Student: The target is an HTH crp-type domain-containing protein: MIRSLAALVRRLSGNIRTLALKNIYSRLIHLLESRAQQEGDHRVIHERLTHQLMADMIGASREMVSRIMSDLSKGGYIETSRESICIKRRLPSGW

The starting antibody Fv, numbered sequentially along each of VH and VL, is: VH: QVQLVQSGAEVKKPGASVKVSCKAFGYNFTDSIIHWVRQAPGQGLEWVGWILIKDDITNYAQKFQGRVTMTRDTSISTAYMELSRLRSDDTAVYYCARYDFTEDTEEIWGQGTMVTVSS VL: DIQMTQSPSSVSASVGDRVTIACRASESIGKLLNWYQQRPGKAPQLLIYAASNLESGVPSRFSGSGSGTDFTLTINSLQPEDFATYYCQQDSILGSTFGGGTKLEIK

The two are predicted to dock like this:
């Protein structure tokens, strides 16, 4: 009985973790969209948003934010500089 | 130099558990994500999961939910993957890898650990 | 989990040939698609990331294209060292999935 409960708890924990990751992703996308300003053909975030600052704002680890930002950059959705984040294409709502 | 060194080959019976280690050298272990990937003999690559070392956060492939546990010991720069309730189709080489999801960091793979599950 | 379907499962070709390998995702993954080369007895090596970007040190005869669900790896002017198995991989913070692989055999 205890072993069966432990297996169930492990499966439920995995499902919760997956939902939490999708939620963190969505919160980061929402943050970026909310801070962007239209400038010609581009949307630009002029604030200095470090990965640590974004992580604090959405309640995630810096490393999680860094991974998501890397995915967005590699996918061609954003381009970052020290002082700004340029949104090149509409950010994906999920993966 | 940067490298990941894995523990030696294991032979296990069905129903047992195996714990594979992956020791990191030459970089800041706590600032990384370690992925685990397996490959059955003559078969393709299969992602098992990742662990975010600093915060001990894990994400597992659905197939392994409930049977895999990934942990780490930052004092010895070592990640672990434990797979329980082994079956014969868990026979594979298990790799750890530091995936570079930023362009500043090199992707590094361990040498692989053969796990054989047989009666 | 996202499913990755890779084709063909194997191909035989001669040195100097052009080879194209296809990969299809079960749902849109944008450009978050990597290509790996694996030689027998070795760990996989990253060739292309984000659908079309060559990893440092990868010969220019390798190229990748695609976005969304359909992706290709092309090897122009096949060389003897290109005899290997090739895998596509969808990869993001939410998880990862490899294609089934394509074994490239030299005639």
């Amino acid at each position: 009985m205890i072993r069966s409960l432990a297996a169930l708890v492990r499966r439920l924990s995995g499902n919760i973790r997956t939902l939490a990751l999708k939620n963190i992703y969505s919160r980061l996308i929402h943050l970026l969209e909310s801070r962007a300003q239209q400038e010609g053909d581009h949307r630009v975030i002029h604030e200095r948003l470090t990965h640590q600052l974004m992580a604090d704002m959405i309640g995630a680890s810096r490393e999680m934010v860094s991974r998501i930002m890397s995915d967005l950059s590699k996918g061609g959705y954003i381009e970052t500089s020290r002082e700004s984040i340029c949104i090149k294409r509409r950010l994906p709502s999920g993966w | 130099q940067v490298q990941l060194v894995q523990s030696g080959a294991e032979v296990k019976k069905p129903g047992a558990s195996v714990k594979v280690s992956c020791k990191a050298f030459g970089y800041n272990f706590t600032d990384s994500i370690i992925h685990w990937v397996r490959q059955a003999p003559g078969q393709g690559l299969e992602w098992v999961g990742w662990i975010l070392i600093k915060d001990d956060i894990t994400n597992y492939a659905q197939k392994f939910q409930g049977r895999v546990t990934m942990t780490r010991d930052t004092s010895i720069s070592t990640a672990y993957m434990e797979l329980s309730r082994l079956r014969s189709d868990d026979t594979a080489v298990y790799y750890c890898a530091r995936y570079d999801f930023t362009e500043d960091t090199e992707e590094i793979w361990g040498q692989g650990t053969m796990v054989t599950v047989s009666s | 989990d996202i499913q990755m379907t890779q084709s063909p499962s194997s191909v035989s070709a001669s040195v100097g040939d052009r080879v194209t390998i296809a990969c299809r995702a079960s749902e849109s993954i944008g450009k978050l698609l990597n290509w790996y080369q694996q030689r027998p007895g070795k760990a996989p090596q990253l060739l292309i990331y984000a659908a079309s970007n060559l990893e440092s040190g990868v010969p220019s005869r390798f190229s990748g294209s695609g976005s969304g669900t359909d992706f290709t790896l092309t090897i122009n002017s096949l060389q003897p060292e290109d005899f290997a198995t090739y895998y596509c991989q969808q990869d993001s913070i939410l998880g990862s999935t490899f294609g089934g692989g394509t074994k490239l055999e030299i005639k």

Tutor: All structures and changes in binding here come from computation, not measurement.

Student: What does VL L94F do? Leu94, in CDR-L3, rests against the target's Trp95.

Tutor: Predicted affinity rises, and this mutant becomes the template. Phe94 keeps that contact and also reaches the target's Leu21, Lys22 and Tyr25. The larger ring probably fills a partly aromatic patch that leucine cannot span.

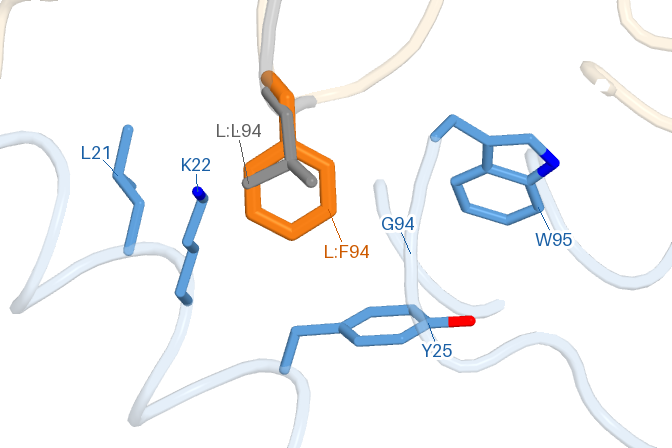
VL L94F, with the old side chain gray, the new one orange, and target Leu21, Lys22, Tyr25 and Trp95 blue. The close-ups each come from a single predicted structure, whose polar contacts are dashed; the text counts only contacts that most of the models share.

Student: VH Asn59 lies against the target's Leu21. How does N59D fare?

Tutor: It is a far poorer predicted binder, with no reliable bound position. Aspartate is about the same size, so the likely cost is burying a charge beside leucine.

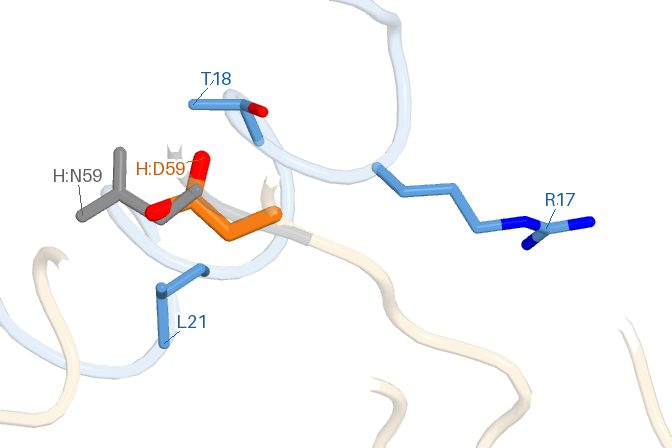
VH N59D with target Arg17, Thr18 and Leu21.

Student: And VL I93R? Ile93 touches the target's Met64, Arg67 and Ile68, and makes a backbone hydrogen bond to Asp71.

Tutor: Predicted affinity falls sharply, and the complex becomes uncertain. A long, positive side chain probably suits neither the nonpolar surface nor the nearby target arginine.

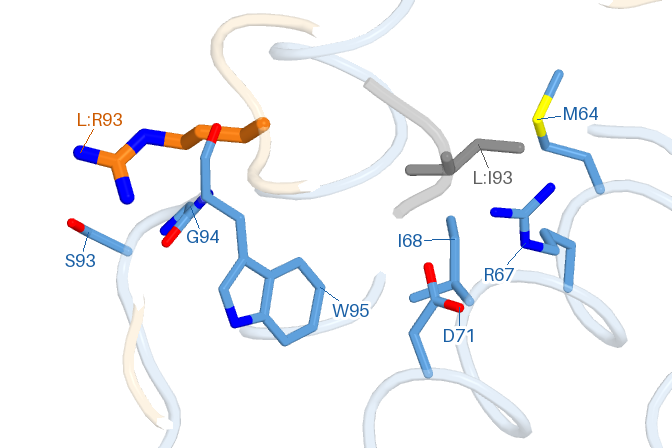
VL I93R laid onto the template's pose, with target Met64, Arg67, Ile68 and Asp71.

Student: What about VL F94P, replacing the ring that meets the target's Leu21, Lys22, Tyr25 and Trp95?

Tutor: That gives a much poorer predicted binder, which cannot be placed with confidence. Proline lacks the ring's reach and may also distort the loop.

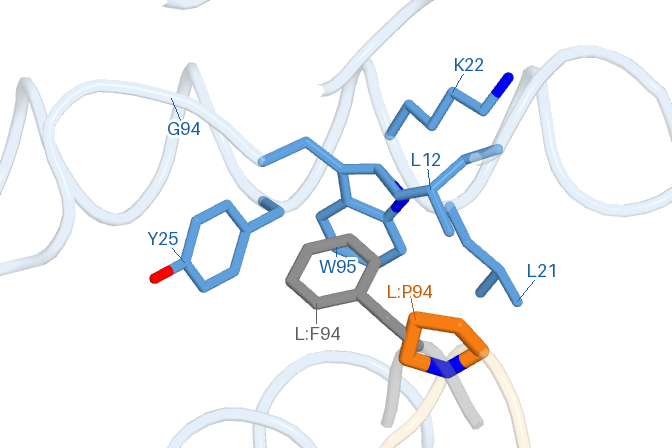
VL F94P with target Leu21, Lys22, Tyr25 and Trp95.

Student: VL Asn53, in CDR-L2, has no consistent target contact. What happens with N53S?

Tutor: The mutant is a better predicted binder, so Ser53 joins the template. It has no consistent contact either. Elsewhere, VH Thr58 gains a hydrogen bond to target Arg17, and VL Leu32 meets target Gly75. The effect may be indirect, but the contacts don't show how.

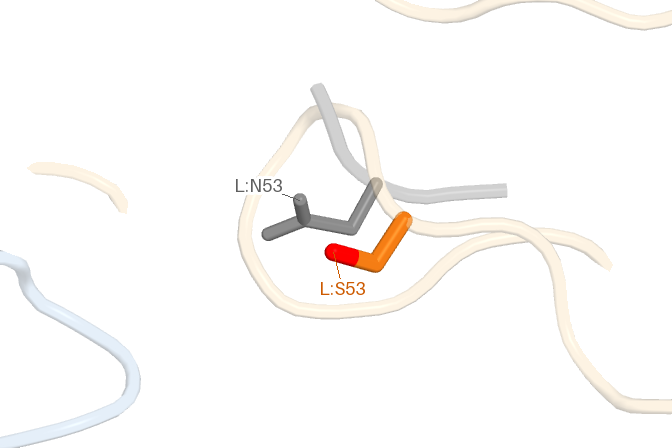
VL N53S, with no target residue near enough to draw.

Student: How about VH Y99K in CDR-H3, where Tyr99 leans on the target's Arg67?

Tutor: Predicted affinity falls steeply. Lys99 finds no steady partner, and the salt bridge from VH Asp31 to target Arg62 disappears. An aromatic ring can lie against arginine, whereas lysine probably repels it.

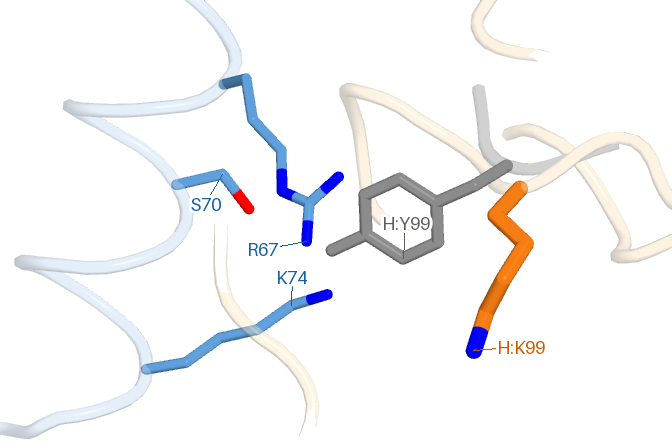
VH Y99K with target Arg67, Ser70 and Lys74.

Student: VL Phe94 now touches the target's Leu21, Lys22, Tyr25, Gly94 and Trp95. What does F94I do?

Tutor: It makes a far poorer predicted binder. Of those contacts, only Trp95 remains, just as with leucine. Being hydrophobic seems insufficient here without the ring's breadth.

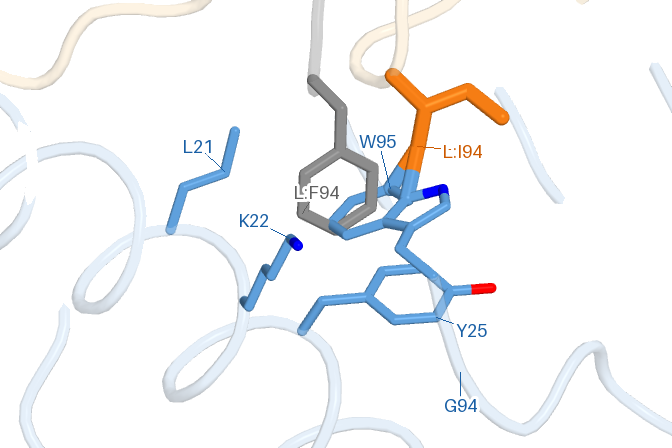
VL F94I with target Leu21, Lys22, Tyr25, Gly94 and Trp95.

Student: And VL I93V, where isoleucine sits against the target's Met64, Arg67 and Ile68?

Tutor: Predicted affinity is about level, and the template keeps Ile93. Valine loses Met64 but retains the other two and the backbone bond to target Asp71, suggesting the extra carbon matters little.

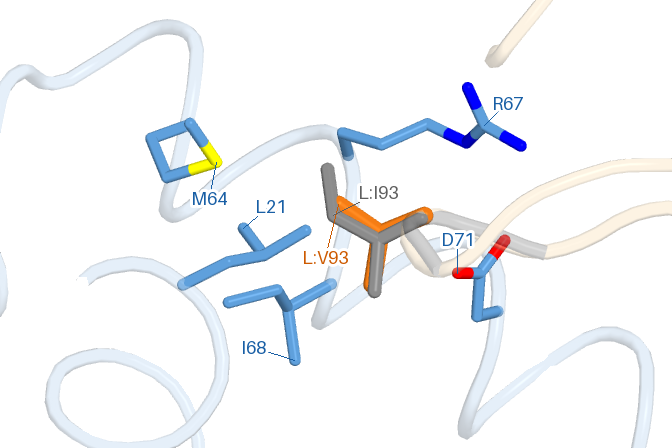
VL I93V with target Met64, Arg67, Ile68 and Asp71.

Student: In CDR-L1, VL Lys31 lies over the target's Gly75. What comes of K31Y?

Tutor: A large fall in predicted affinity. Tyr31 only grazes the target's Lys74 and Gly75, and several VH contacts vanish. A rigid ring may fit this surface less well than flexible lysine.

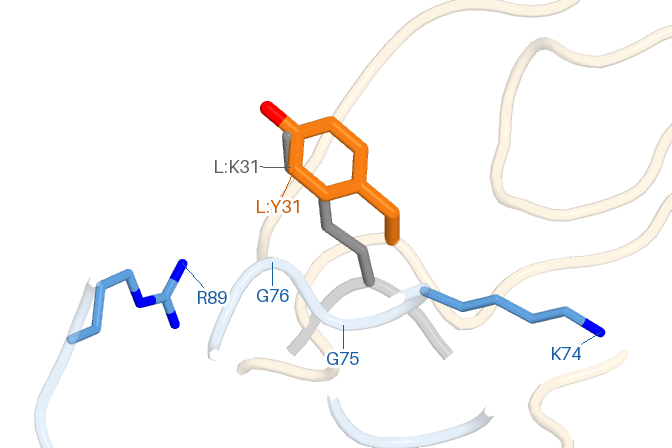
VL K31Y with target Lys74, Gly75 and Arg89.

Student: VH Phe101, in CDR-H3, covers the target's Ser66 and Arg67. What about F101H?

Tutor: The mutant is a poorer predicted binder. His101 exchanges that packing for a backbone hydrogen bond to target Lys74, while other VH contacts rearrange. The smaller, more polar ring probably covers the helix less well.

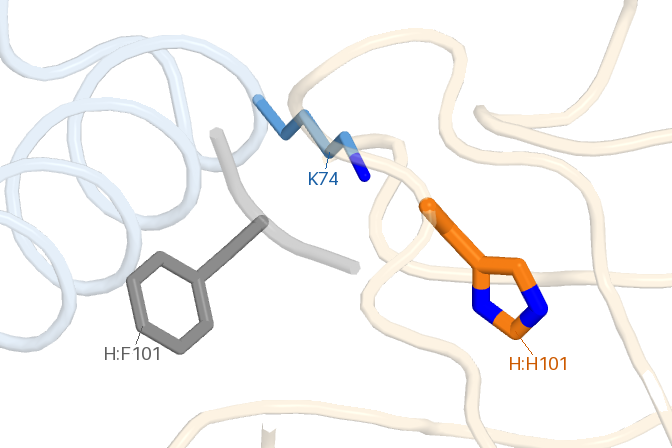
VH F101H with target Lys74, the template laid onto the new pose.

Student: And VH F101Y, starting from the same contacts with target Ser66 and Arg67?

Tutor: Predicted affinity falls a long way. Tyrosine keeps both, although VH Thr58 loses its hydrogen bond to target Arg17. The hydroxyl may be awkward to accommodate, but the local contacts don't explain so large a drop.

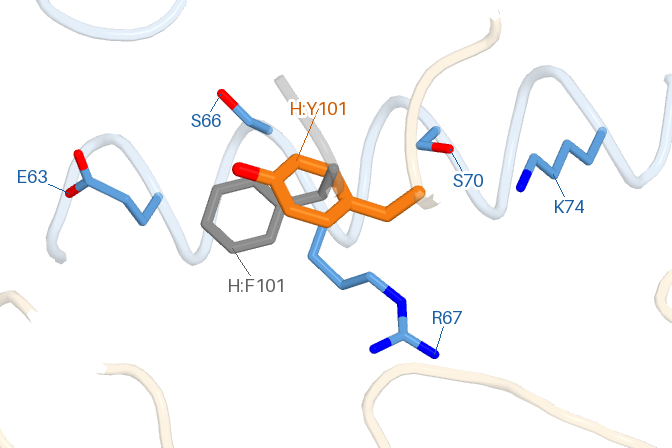
VH F101Y with target Glu63, Ser66, Arg67 and Ser70.

Student: VH Asp31, in CDR-H1, forms a salt bridge with the target's Arg62 and sits near its like-charged Glu63. How does D31R do?

Tutor: Predicted affinity rises, and Arg31 enters the template. Yet it now faces the like charge of target Arg62, and VH Lys54 loses a salt bridge to target Glu63. Removing repulsion from Glu63 may help, but the contacts don't readily account for the gain.

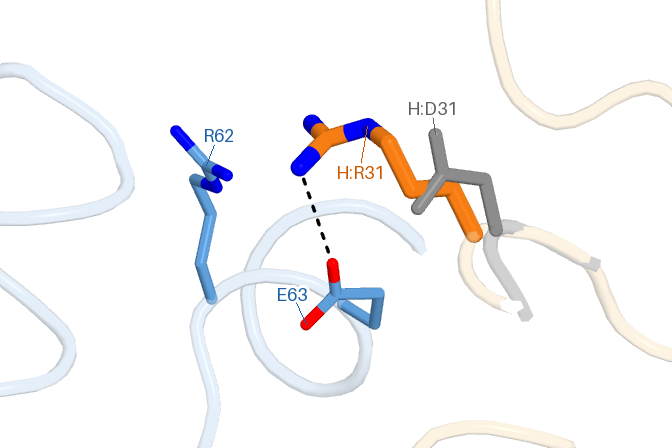
VH D31R with target Arg62 and Glu63.

Student: What does VH F101Y do on this template? Phe101 touches target Ser66 and Arg67, with a backbone hydrogen bond to Ser70.

Tutor: It is a poorer predicted binder here too. Tyr101 keeps Arg67 and the backbone bond but loses Ser66, and VH Leu52 leaves target Met64. Together with histidine, this suggests the site prefers a nonpolar ring.

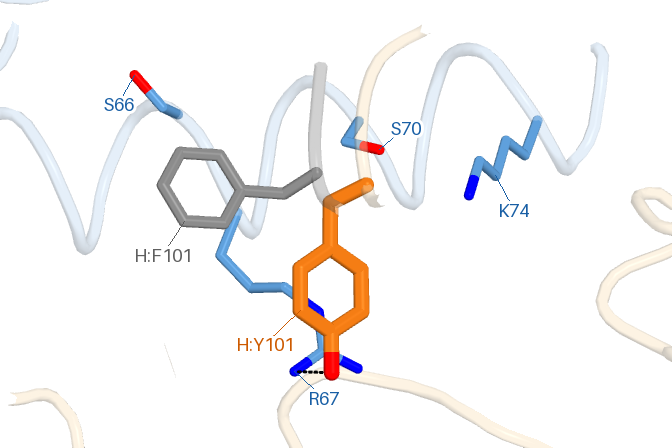
VH F101Y with target Ser66, Arg67, Ser70 and Lys74.

Student: VL Leu32 sits among the target's Asp71, Lys74, Gly75 and Trp95. What about L32F?

Tutor: Predicted affinity falls heavily, and no dependable binding arrangement emerges. Leucine is already well surrounded, so phenylalanine may not have room.

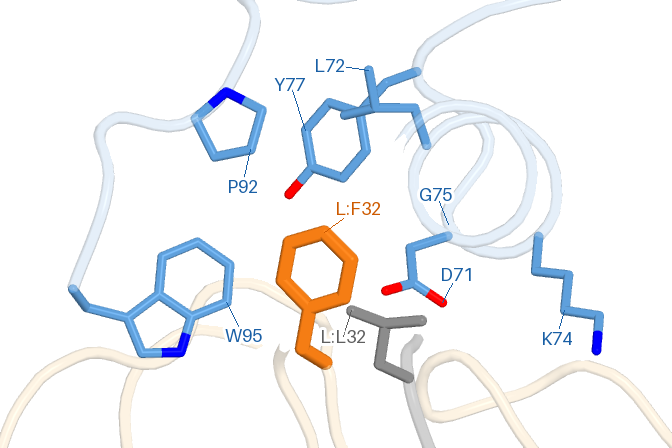
VL L32F with target Asp71, Lys74, Gly75 and Trp95.

Student: In CDR-H2, VH Asp55 hydrogen-bonds to the target's Ser61. How does D55E fare?

Tutor: It yields a poorer predicted binder. Glu55 keeps the bond and adds packing against that serine, but its charge comes close to target Glu63. Repulsion probably outweighs the added contact.

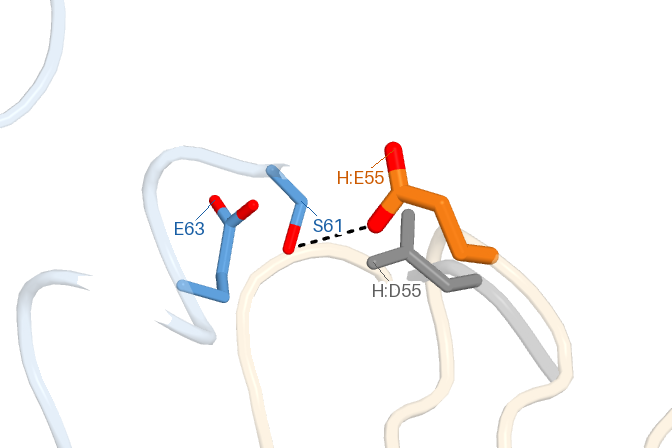
VH D55E with target Ser61 and Glu63.

Student: And VH W50Y, where Trp50 presses against the target's Leu21?

Tutor: That is a much poorer predicted binder. Tyr50 merely brushes the leucine, and other VH contacts shift. New salt bridges to target Glu63 and Arg17 apparently cannot make up for tryptophan's broad nonpolar face.

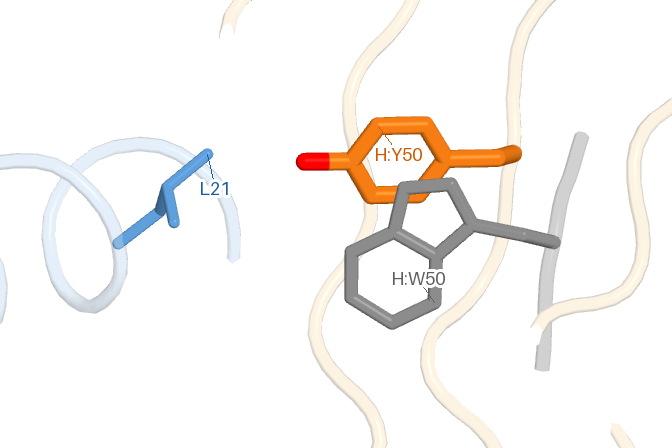
VH W50Y with target Leu21.

Student: VL Lys31 now meets the target's Gly75 through both packing and a hydrogen bond between backbones. What does K31E do?

Tutor: Predicted affinity falls sharply, leaving the binding position unresolved. Target Gly75 lies at the end of a helix, where exposed carbonyl oxygens may favor a positive neighbor. That would also fit the tyrosine result.

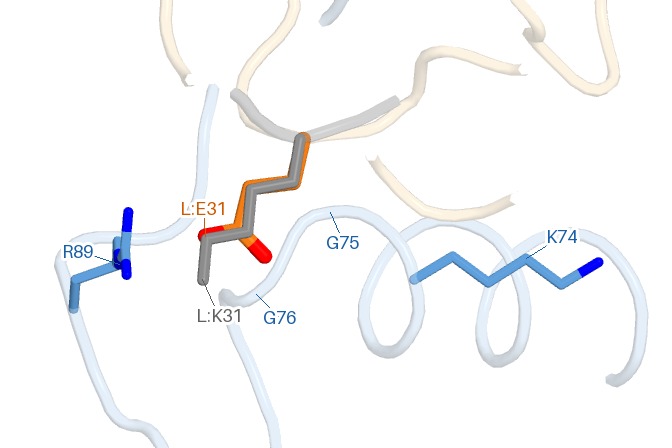
VL K31E laid onto the template's pose, with target Lys74, Gly75 and Arg89.

Student: What about VH D55L, at the aspartate bonded to the target's Ser61?

Tutor: The mutant is a far poorer predicted binder and has no convincing placement. Leucine's side chain cannot hydrogen-bond, so it probably leaves the serine without a partner.

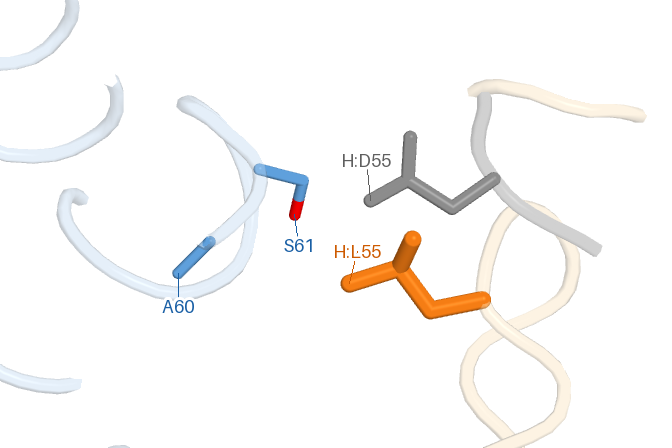
VH D55L with target Ala60 and Ser61.

Student: Which design comes out best overall?

Tutor: The template carrying VL L94F, VL N53S and VH D31R. It is a far better predicted binder than the start, though its modelled interface is only moderately confident. Its sequence is: VH: QVQLVQSGAEVKKPGASVKVSCKAFGYNFTRSIIHWVRQAPGQGLEWVGWILIKDDITNYAQKFQGRVTMTRDTSISTAYMELSRLRSDDTAVYYCARYDFTEDTEEIWGQGTMVTVSS VL: DIQMTQSPSSVSASVGDRVTIACRASESIGKLLNWYQQRPGKAPQLLIYAASSLESGVPSRFSGSGSGTDFTLTINSLQPEDFATYYCQQDSIFGSTFGGGTKLEIK

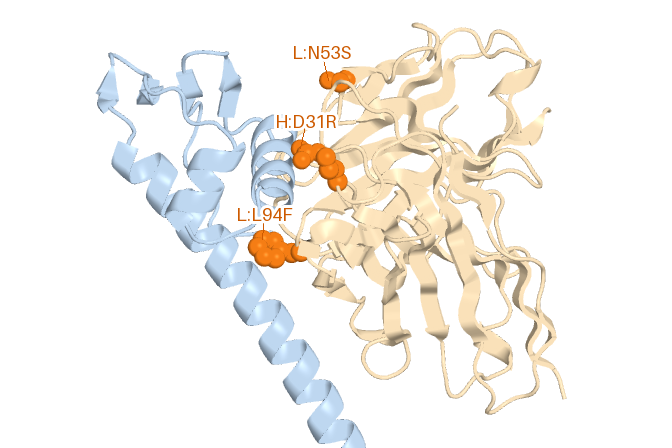
The whole final complex, with the target pale blue, the binder pale orange, and side chains that differ from the start as orange spheres.

Student: So what does this target want from a binder?

Tutor: The predictions favor nonpolar side chains sized to each site. Around the target's Leu21, Tyr25 and Trp95, that means broad rings: phenylalanine at VL 94 and tryptophan at VH 50. VL 32 suits leucine, and VL 93 takes isoleucine or valine. Target Arg67 is flanked by VH Tyr99 and Phe101 and forms a salt bridge with VL Asp91, which no mutant tests.

At the polar positions, they favor a short aspartate at VH 55 for target Ser61, neutral asparagine at VH 59 and lysine at VL 31. VL Ser53 and VH Arg31 also raise predicted affinity, for less clear reasons.

They argue against new charges beside nonpolar patches, positive side chains near target Arg67, a longer acid reaching toward target Glu63, polar rings at VH 101 and extra bulk at VL 32.